# Stepwise editing of a minibinder against a Weissella confusa protein

The starting design was a 67-residue minibinder that laid two helices against a largely helical site on a DUF4767 domain-containing protein from Weissella confusa.

Target sequence: MSEKESVASSVVATPWSTEKRQQLAEFMSNWQTEMGQSYQEYYPGHDFDLYGLMFPSSLTDDGQTLRPTINKQFIDMQWSADGTGNHDYNLVAVYGGDASSNKQDPKLTMYLFTLHNGQPEVLVTQQNQGNPEGRLYLNPTDNQALQVGFDSIINND

Starting binder: QLTRRERKKIKRKLIMRILMLMMMLERMRKDNTDDDDDKDGAQDGEDAAIQRLFDIALSIAKRLLHS

Co-folded model of the target and the binder:
Amino acid sequence: MSEKESVASSVVATPWSTEKRQQLAEFMSNWQTEMGQSYQEYYPGHDFDLYGLMFPSSLTDDGQTLRPTINKQFIDMQWSADGTGNHDYNLVAVYGGDASSNKQDPKLTMYLFTLHNGQPEVLVTQQNQGNPEGRLYLNPTDNQALQVGFDSIINND
Amino acid sequence: QLTRRERKKIKRKLIMRILMLMMMLERMRKDNTDDDDDKDGAQDGEDAAIQRLFDIALSIAKRLLHS
Repeated sequence: MSEKESVASSVVATPWSTEKRQQLAEFMSNWQTEMGQSYQEYYPGHDFDLYGLMFPSSLTDDGQTLRPTINKQFIDMQWSADGTGNHDYNLVAVYGGDASSNKQDPKLTMYLFTLHNGQPEVLVTQQNQGNPEGRLYLNPTDNQALQVGFDSIINND
Repeated sequence: QLTRRERKKIKRKLIMRILMLMMMLERMRKDNTDDDDDKDGAQDGEDAAIQRLFDIALSIAKRLLHS
């Protein structure tokens, strides 16, 4: 019996939304221009191909084929369109592209925008091959403007 | 006499401008470190000044974000 939804208003607000997705797209458009780099957004049904590893499909509930790590330690991460979930890292956005300003020497790069126990954390990888254990090696981004930009979007209302 | 909504809008605009400055400073440091020479004493002092400006901008952006 679901007639007791008297507190739905306090639980309805999700940490990720179409508005925040649009704010991130606008920020990334400005950020990539300043960095001299080119990125696109990827989402379910539209994967980034990182040397044969497909994202976010490899990190979805039913399609997870990779084991994300930070500092060689496995982390509990899955795609979450609204930022909620039972995982330590809820992956809300994927941007992939070429970090090289020289088209003759591309450097494919993927940024993973996550909520780690509610805290915005941007992770990055340039991994160029798979491995027998299915590990995805991630690092927190060293780009502090990118991290603070994501912080401001998450904490915006 | 600004409304609460107008203050939030100005704050967001300020944060974005500070983030753009931070990105520009980071690019300036990257360009300096991509040199394959060389021991520029003057370059080391310039890098330290750029880093201090970046740290100040970062501190301001974080304070605005949490205000």

Structures and outcomes alike were computed, not measured: every binding label rests on an assessment of a predicted interface.

On binder helix 1, Met16, Leu19, Met20, Met22 and Met23 together covered target Phe27, Asn30, Trp31, Glu34, Gln144, Ala145 and Val148, while Arg27 hydrogen-bonded to the target's Glu34 backbone. On helix 2, Phe54 rested on target Gln144, and Leu65 on target Asp151 and Ser152. Each step edited the binder and was compared with the incumbent, the best design so far.

## Step 1: L19M, R27Q, L58F

With L19M, R27Q and L58F, the design ranked lower. No reliable pose emerged. Binder Leu19 had sat against target Ala145 and Val148, Arg27 had supplied a hydrogen bond, and Leu58 had grazed target Gln144 and Val148. Flexible methionine or bulky phenylalanine may have fitted poorly.

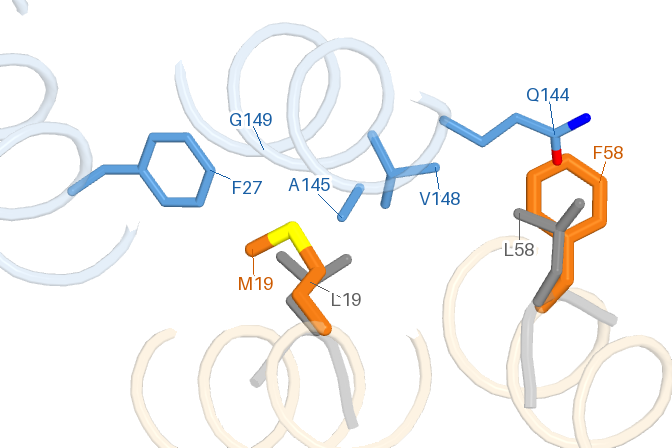
L19M and L58F near target Phe27, Gln144, Ala145 and Val148, with old side chains gray, new ones orange and target residues blue. Here and below, any dashes link polar atoms that lie close in one sampled model; the text goes by what most predictions agree on, which may be fewer bonds.

## Step 2: K30R, L58F, L65Y

K30R, L58F and L65Y were computed to be unfavorable, leaving the binder's placement uncertain. Binder Lys30 had made no lasting contact, so suspicion fell on the new aromatic rings, which may have crowded the target around Val148, Asp151 and Ser152.

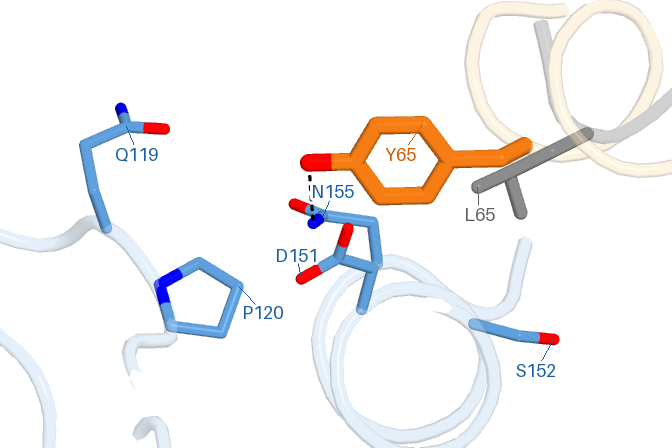
L65Y beside target Asp151, Ser152 and Asn155.

## Step 3: D34E, K62R

D34E and K62R left predicted affinity essentially unchanged, and neither was kept. Both preserved charge. Binder position 34 stayed off the interface, while Arg62 only brushed target Gln144 and Val148, much as lysine had brushed Val148.

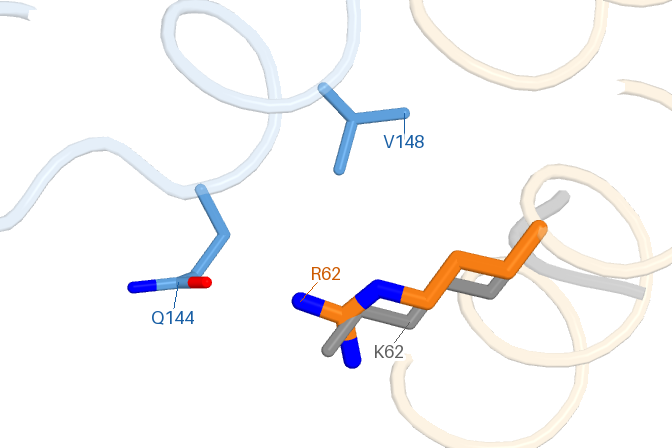
K62R near target Gln144 and Val148.

## Step 4: K8Y, M20P, K30R

The modelled interface deteriorated with K8Y, M20P and K30R, and no dependable pose remained. Binder Lys8 had only skimmed target Asp157, but Met20 had lain against target Asn30 and Glu34. Proline lacks the backbone NH that a helix needs, making it the likeliest cause.

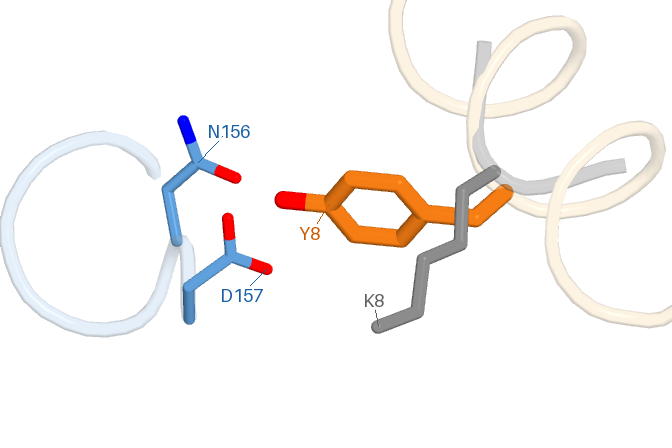
K8Y near target Asn156 and Asp157, overlaid on the earlier design's pose.

## Step 5: M23R, L65F

M23R with L65F was predicted to diminish binding. The complex could not be modelled with confidence. Binder Met23 had nestled among target Phe27, Trp31, Glu34 and Ala145, a largely nonpolar setting where burying arginine's charge would be costly. The larger ring at binder position 65 may also have contributed.

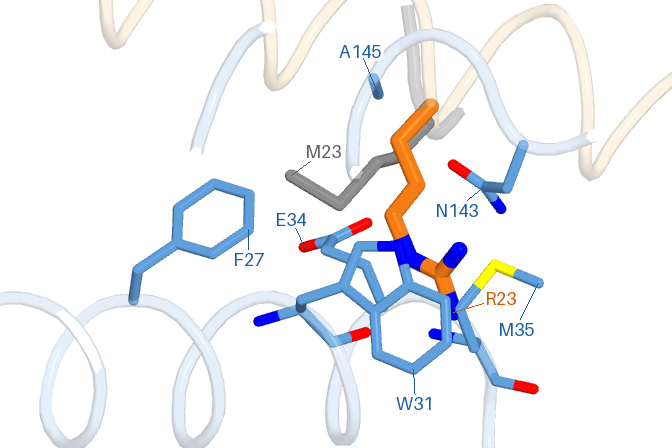
M23R among target Phe27, Trp31, Glu34 and Ala145, overlaid on the earlier design's pose.

## Step 6: K30Q, K62R, L65I

Predicted affinity increased with K30Q, K62R and L65I, and this variant became the incumbent. Binder Ile65 kept leucine's contacts with target Asp151 and Ser152 and added Asn155, perhaps because its branching suited that surface. Gln30 made no stable contact and Arg62 merely grazed target Val148, although no edit was isolated.

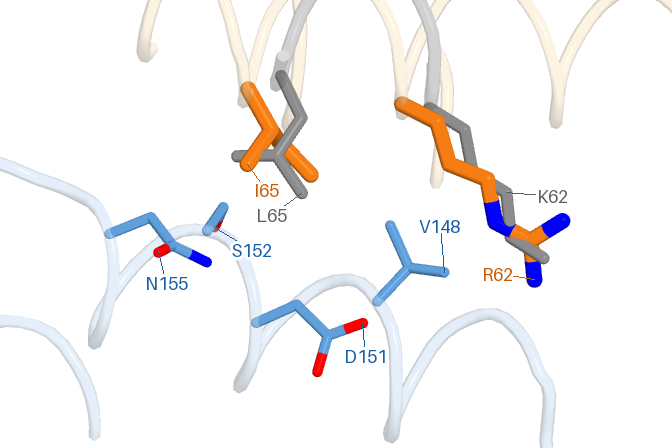
L65I and K62R near target Val148, Asp151, Ser152 and Asn155.

## Step 7: R12H, L19F

The R12H and L19F variant ranked lower and lacked a trustworthy pose. Binder Arg12 had hydrogen-bonded to target Asn156, which the shorter histidine might not reach. Leu19 had fitted between target Phe27, Ala145 and Val148, possibly too tight a space for phenylalanine.

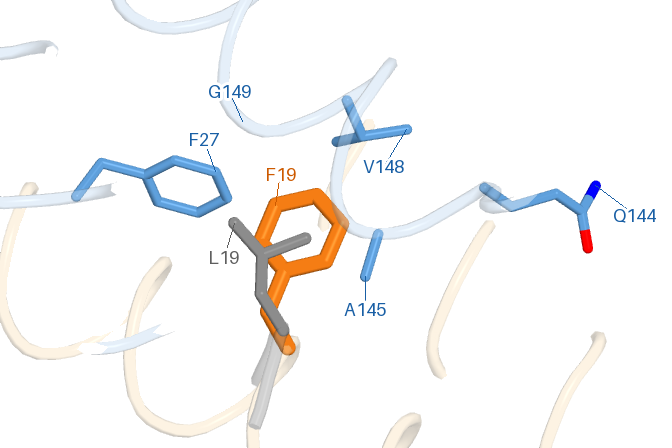
L19F among target Phe27, Ala145 and Val148, overlaid on the earlier design's pose.

## Step 8: M24R, F54I

M24R and F54I improved the modelled interface greatly, and both were carried forward. Binder Met24 had hardly reached target Glu34, whereas arginine lay against it and formed a salt bridge. Ile54 gave up phenylalanine's contact with target Gln144. Elsewhere, binder Arg12, Met16 and Met20 gained contacts with target Gln23, Glu26 and Phe27, respectively. Charge pairing was a plausible explanation, though the smaller residue at 54 may also have helped the binder settle.

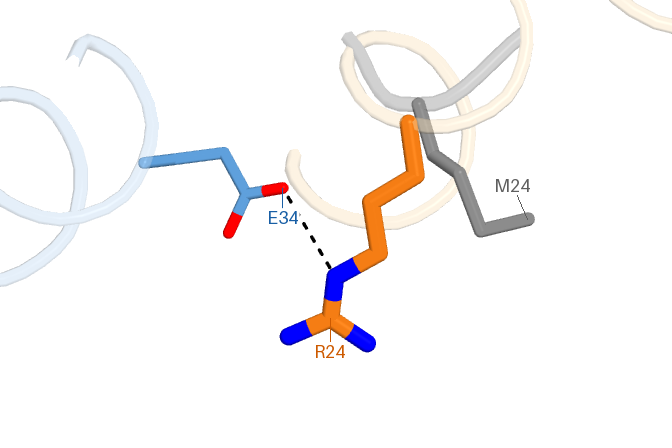
M24R beside target Glu34.

## Step 9: R24M, I65L

Reverting two positions, through R24M and I65L, sharply decreased predicted affinity. The salt bridge to target Glu34 vanished, and binder Met16 moved from target Glu26 and Asn30 toward Gly149 and Ile153. Leu65 still touched target Ser152, along with Asp151. Since Ile54 remained, the result supported a role for Arg24, Ile65 or both.

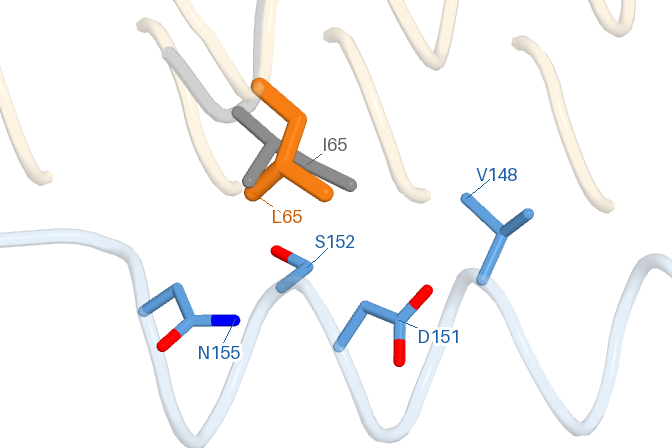
I65L near target Asp151, Ser152 and Asn155.

## Step 10: R4K, L19Y, R62Y

R4K, L19Y and R62Y were computed to be strongly unfavorable, with no credible pose. Binder Arg4 had been clear of the interface, but Leu19 and Arg62 had both leaned on target Val148. Tyrosines may have crowded this patch, with the one at 19 also bringing a hydroxyl into nonpolar surroundings.

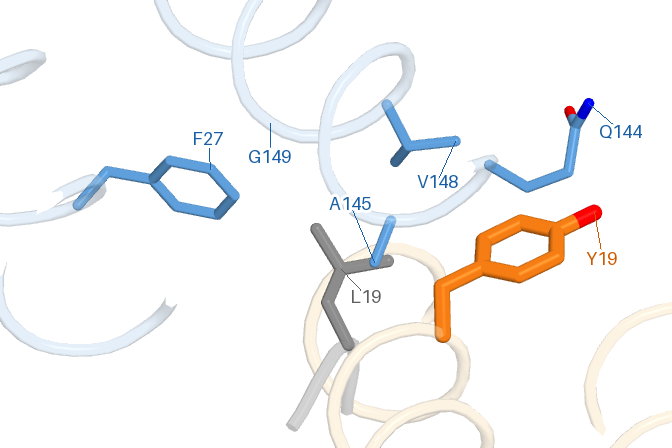
L19Y among target Phe27, Ala145 and Val148.

## Step 11: R12K, M20F

R12K plus M20F ranked far lower. Binder Lys12 lost arginine's salt bridge to target Glu26 and only skimmed target Gln23 and Asn156. Met20 had spanned target Phe27, Asn30, Trp31 and Glu34, but phenylalanine kept only Glu34. A rigid ring apparently could not follow this surface as methionine had.

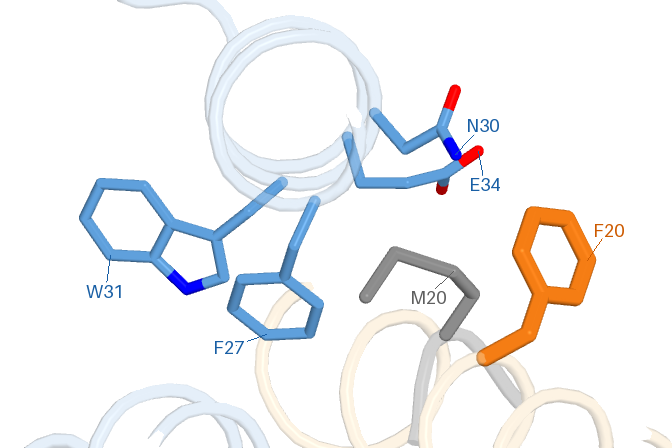
M20F beside target Phe27, Asn30, Trp31 and Glu34.

## Step 12: I15R, L58Q

The modelled interface deteriorated markedly under I15R and L58Q. No firm placement was found. Binder Ile15 had rested on target Ser152, and Leu58 on target Gln144. Both became polar, which may have weakened packing against the target or within the binder.

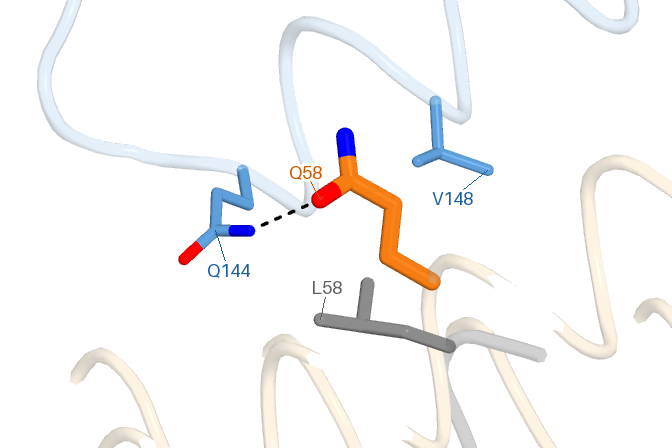
L58Q near target Gln144 and Val148.

## Step 13: K13R, M16F, R27V

K13R, M16F and R27V made little difference to the ranking, so the incumbent stood. Binder position 13 lost its salt bridge to target Glu26, and Val27 lost the hydrogen bond to the target's Glu34 backbone. Phe16 kept target Phe27 and traded Glu26 and Asn30 for Ile153. This nonpolar contact, and a new hydrogen bond from binder Arg62 to target Gln144, may have compensated.

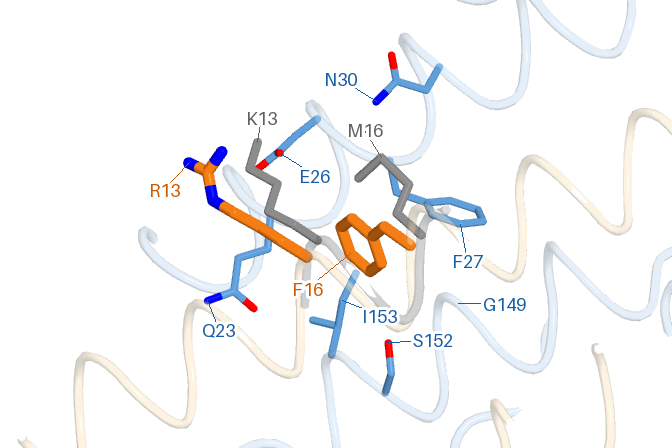
M16F and K13R near target Glu26, Phe27, Asn30 and Ile153.

## Step 14: R12K, K13R, L19I

Predicted affinity decreased with R12K, K13R and L19I. The pose shifted, and binder positions 12 and 13 both lost their salt bridges to target Glu26. Ile19 retained target Phe27 and Val148 but lost Ala145, suggesting that leucine's shape mattered as well as its hydrophobicity.

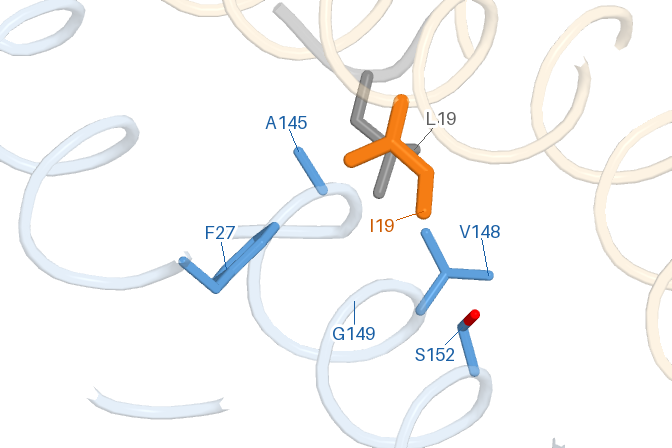
L19I among target Phe27, Ala145 and Val148.

## Step 15: M16L, R27N

M16L and R27N were computed to be roughly neutral and were not retained. Binder Leu16 preserved contact with target Phe27 and Asn30, though not Glu26. The shorter Asn27 only grazed target Glu34, again suggesting that arginine's backbone hydrogen bond was dispensable.

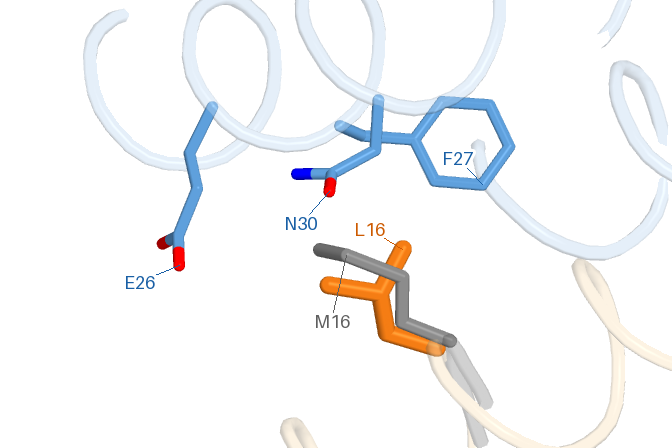
M16L near target Glu26, Phe27 and Asn30.

## Step 16: D31E, L58A

D31E and L58A were predicted to boost binding, giving a new incumbent. Binder position 31 stayed away from the target, and Ala58 touched target Gln144 more lightly than leucine had. Binder Leu19, Met22 and Met23 gained contacts with target Gly149, Val148 and Phe27, respectively, while Arg12, Ile15 and Met16 lost some. Removing bulk may have let the middle of helix 1 seat more closely, though glutamate's greater helix propensity could also have helped.

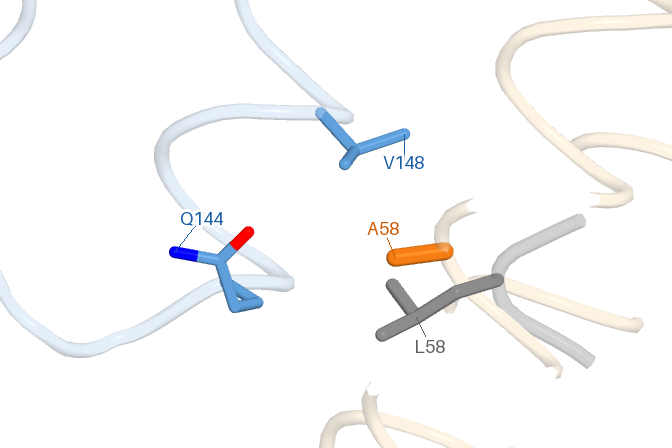
L58A near target Gln144 and Val148.

## Step 17: I15H, I65K

I15H and I65K ranked much lower, and the pose became uncertain. Binder Ile15 had made only slight contact with target Ser152, whereas Ile65 had covered target Asp151, Ser152 and Asn155. Lysine might have paired with the aspartate, but this site seemed to prefer compact nonpolar packing. Histidine's share in the result was unknown.

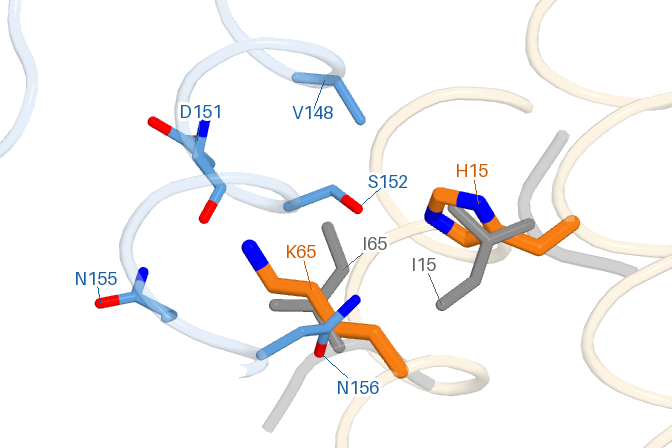
I65K and I15H near target Asp151, Ser152 and Asn155.

## Step 18: L21I, I56V, R63K

The modelled interface held about level with L21I, I56V and R63K, and the incumbent remained. These conservative edits lay outside the contact surface. A hydrogen bond to target Gln144 passed from binder Arg62 to Asp55, apparently an even exchange.

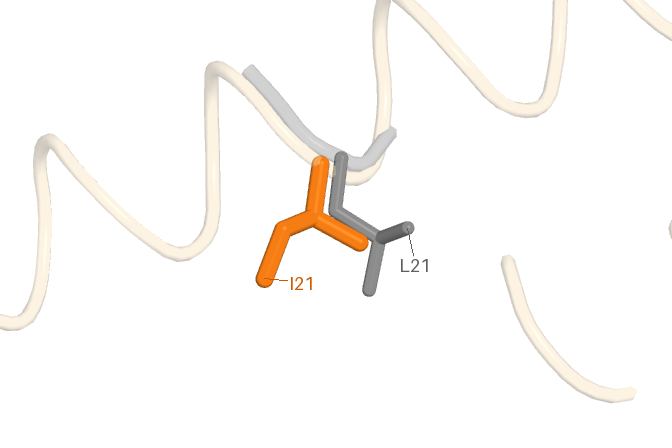
L21I, with no target residue close enough to be drawn.

## The final design and what the target wants

The best design came from step 16. It carried M24R, K30Q, D31E, F54I, L58A, K62R and L65I, had a confidently predicted interface, and ranked far higher than the start.

Final binder: QLTRRERKKIKRKLIMRILMLMMRLERMRQENTDDDDDKDGAQDGEDAAIQRLIDIAASIARRLIHS

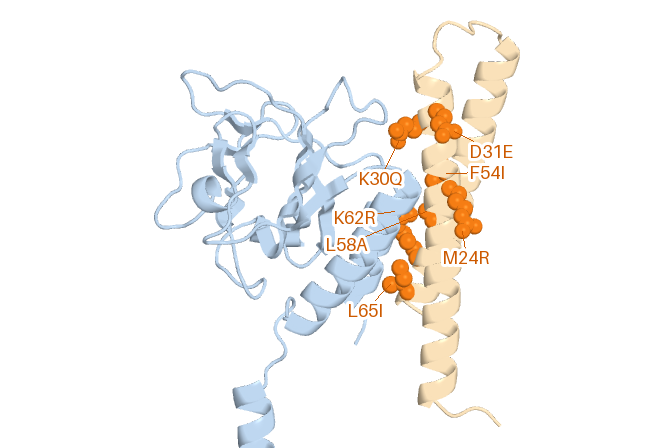
The final complex, with the target pale blue, the binder pale orange and side chains differing from the start as orange spheres.

The predictions favored a nonaromatic, hydrophobic core on binder helix 1. Leu19 lay against target Phe27, Ala145, Val148 and Gly149, and every variant replacing it ranked lower. Flexible methionines at 20, 22 and 23 covered neighboring surface, including target Trp31 and Glu34. On helix 2, the favored designs had compact residues: isoleucine at 54, alanine at 58, and isoleucine at 65 against target Asp151, Ser152 and Asn155.

Around this core, the models favored long, charged side chains. Binder Arg24 paired with target Glu34, Arg62 engaged target Gln144 and Asp151, and Lys8 and Arg12 hydrogen-bonded to target Asp157 and Asn156, respectively. Binder Glu26 reached the target's Gln144 backbone. Binder positions 16 and 27 appeared more tolerant of change.

The predictions argued against aromatics at binder positions 19, 20, 58 and 65, proline at 20, positive charge at 23 or 65, polar residues at 15, and replacing Arg12. Because edits always came in groups, each of these preferences remained an inference.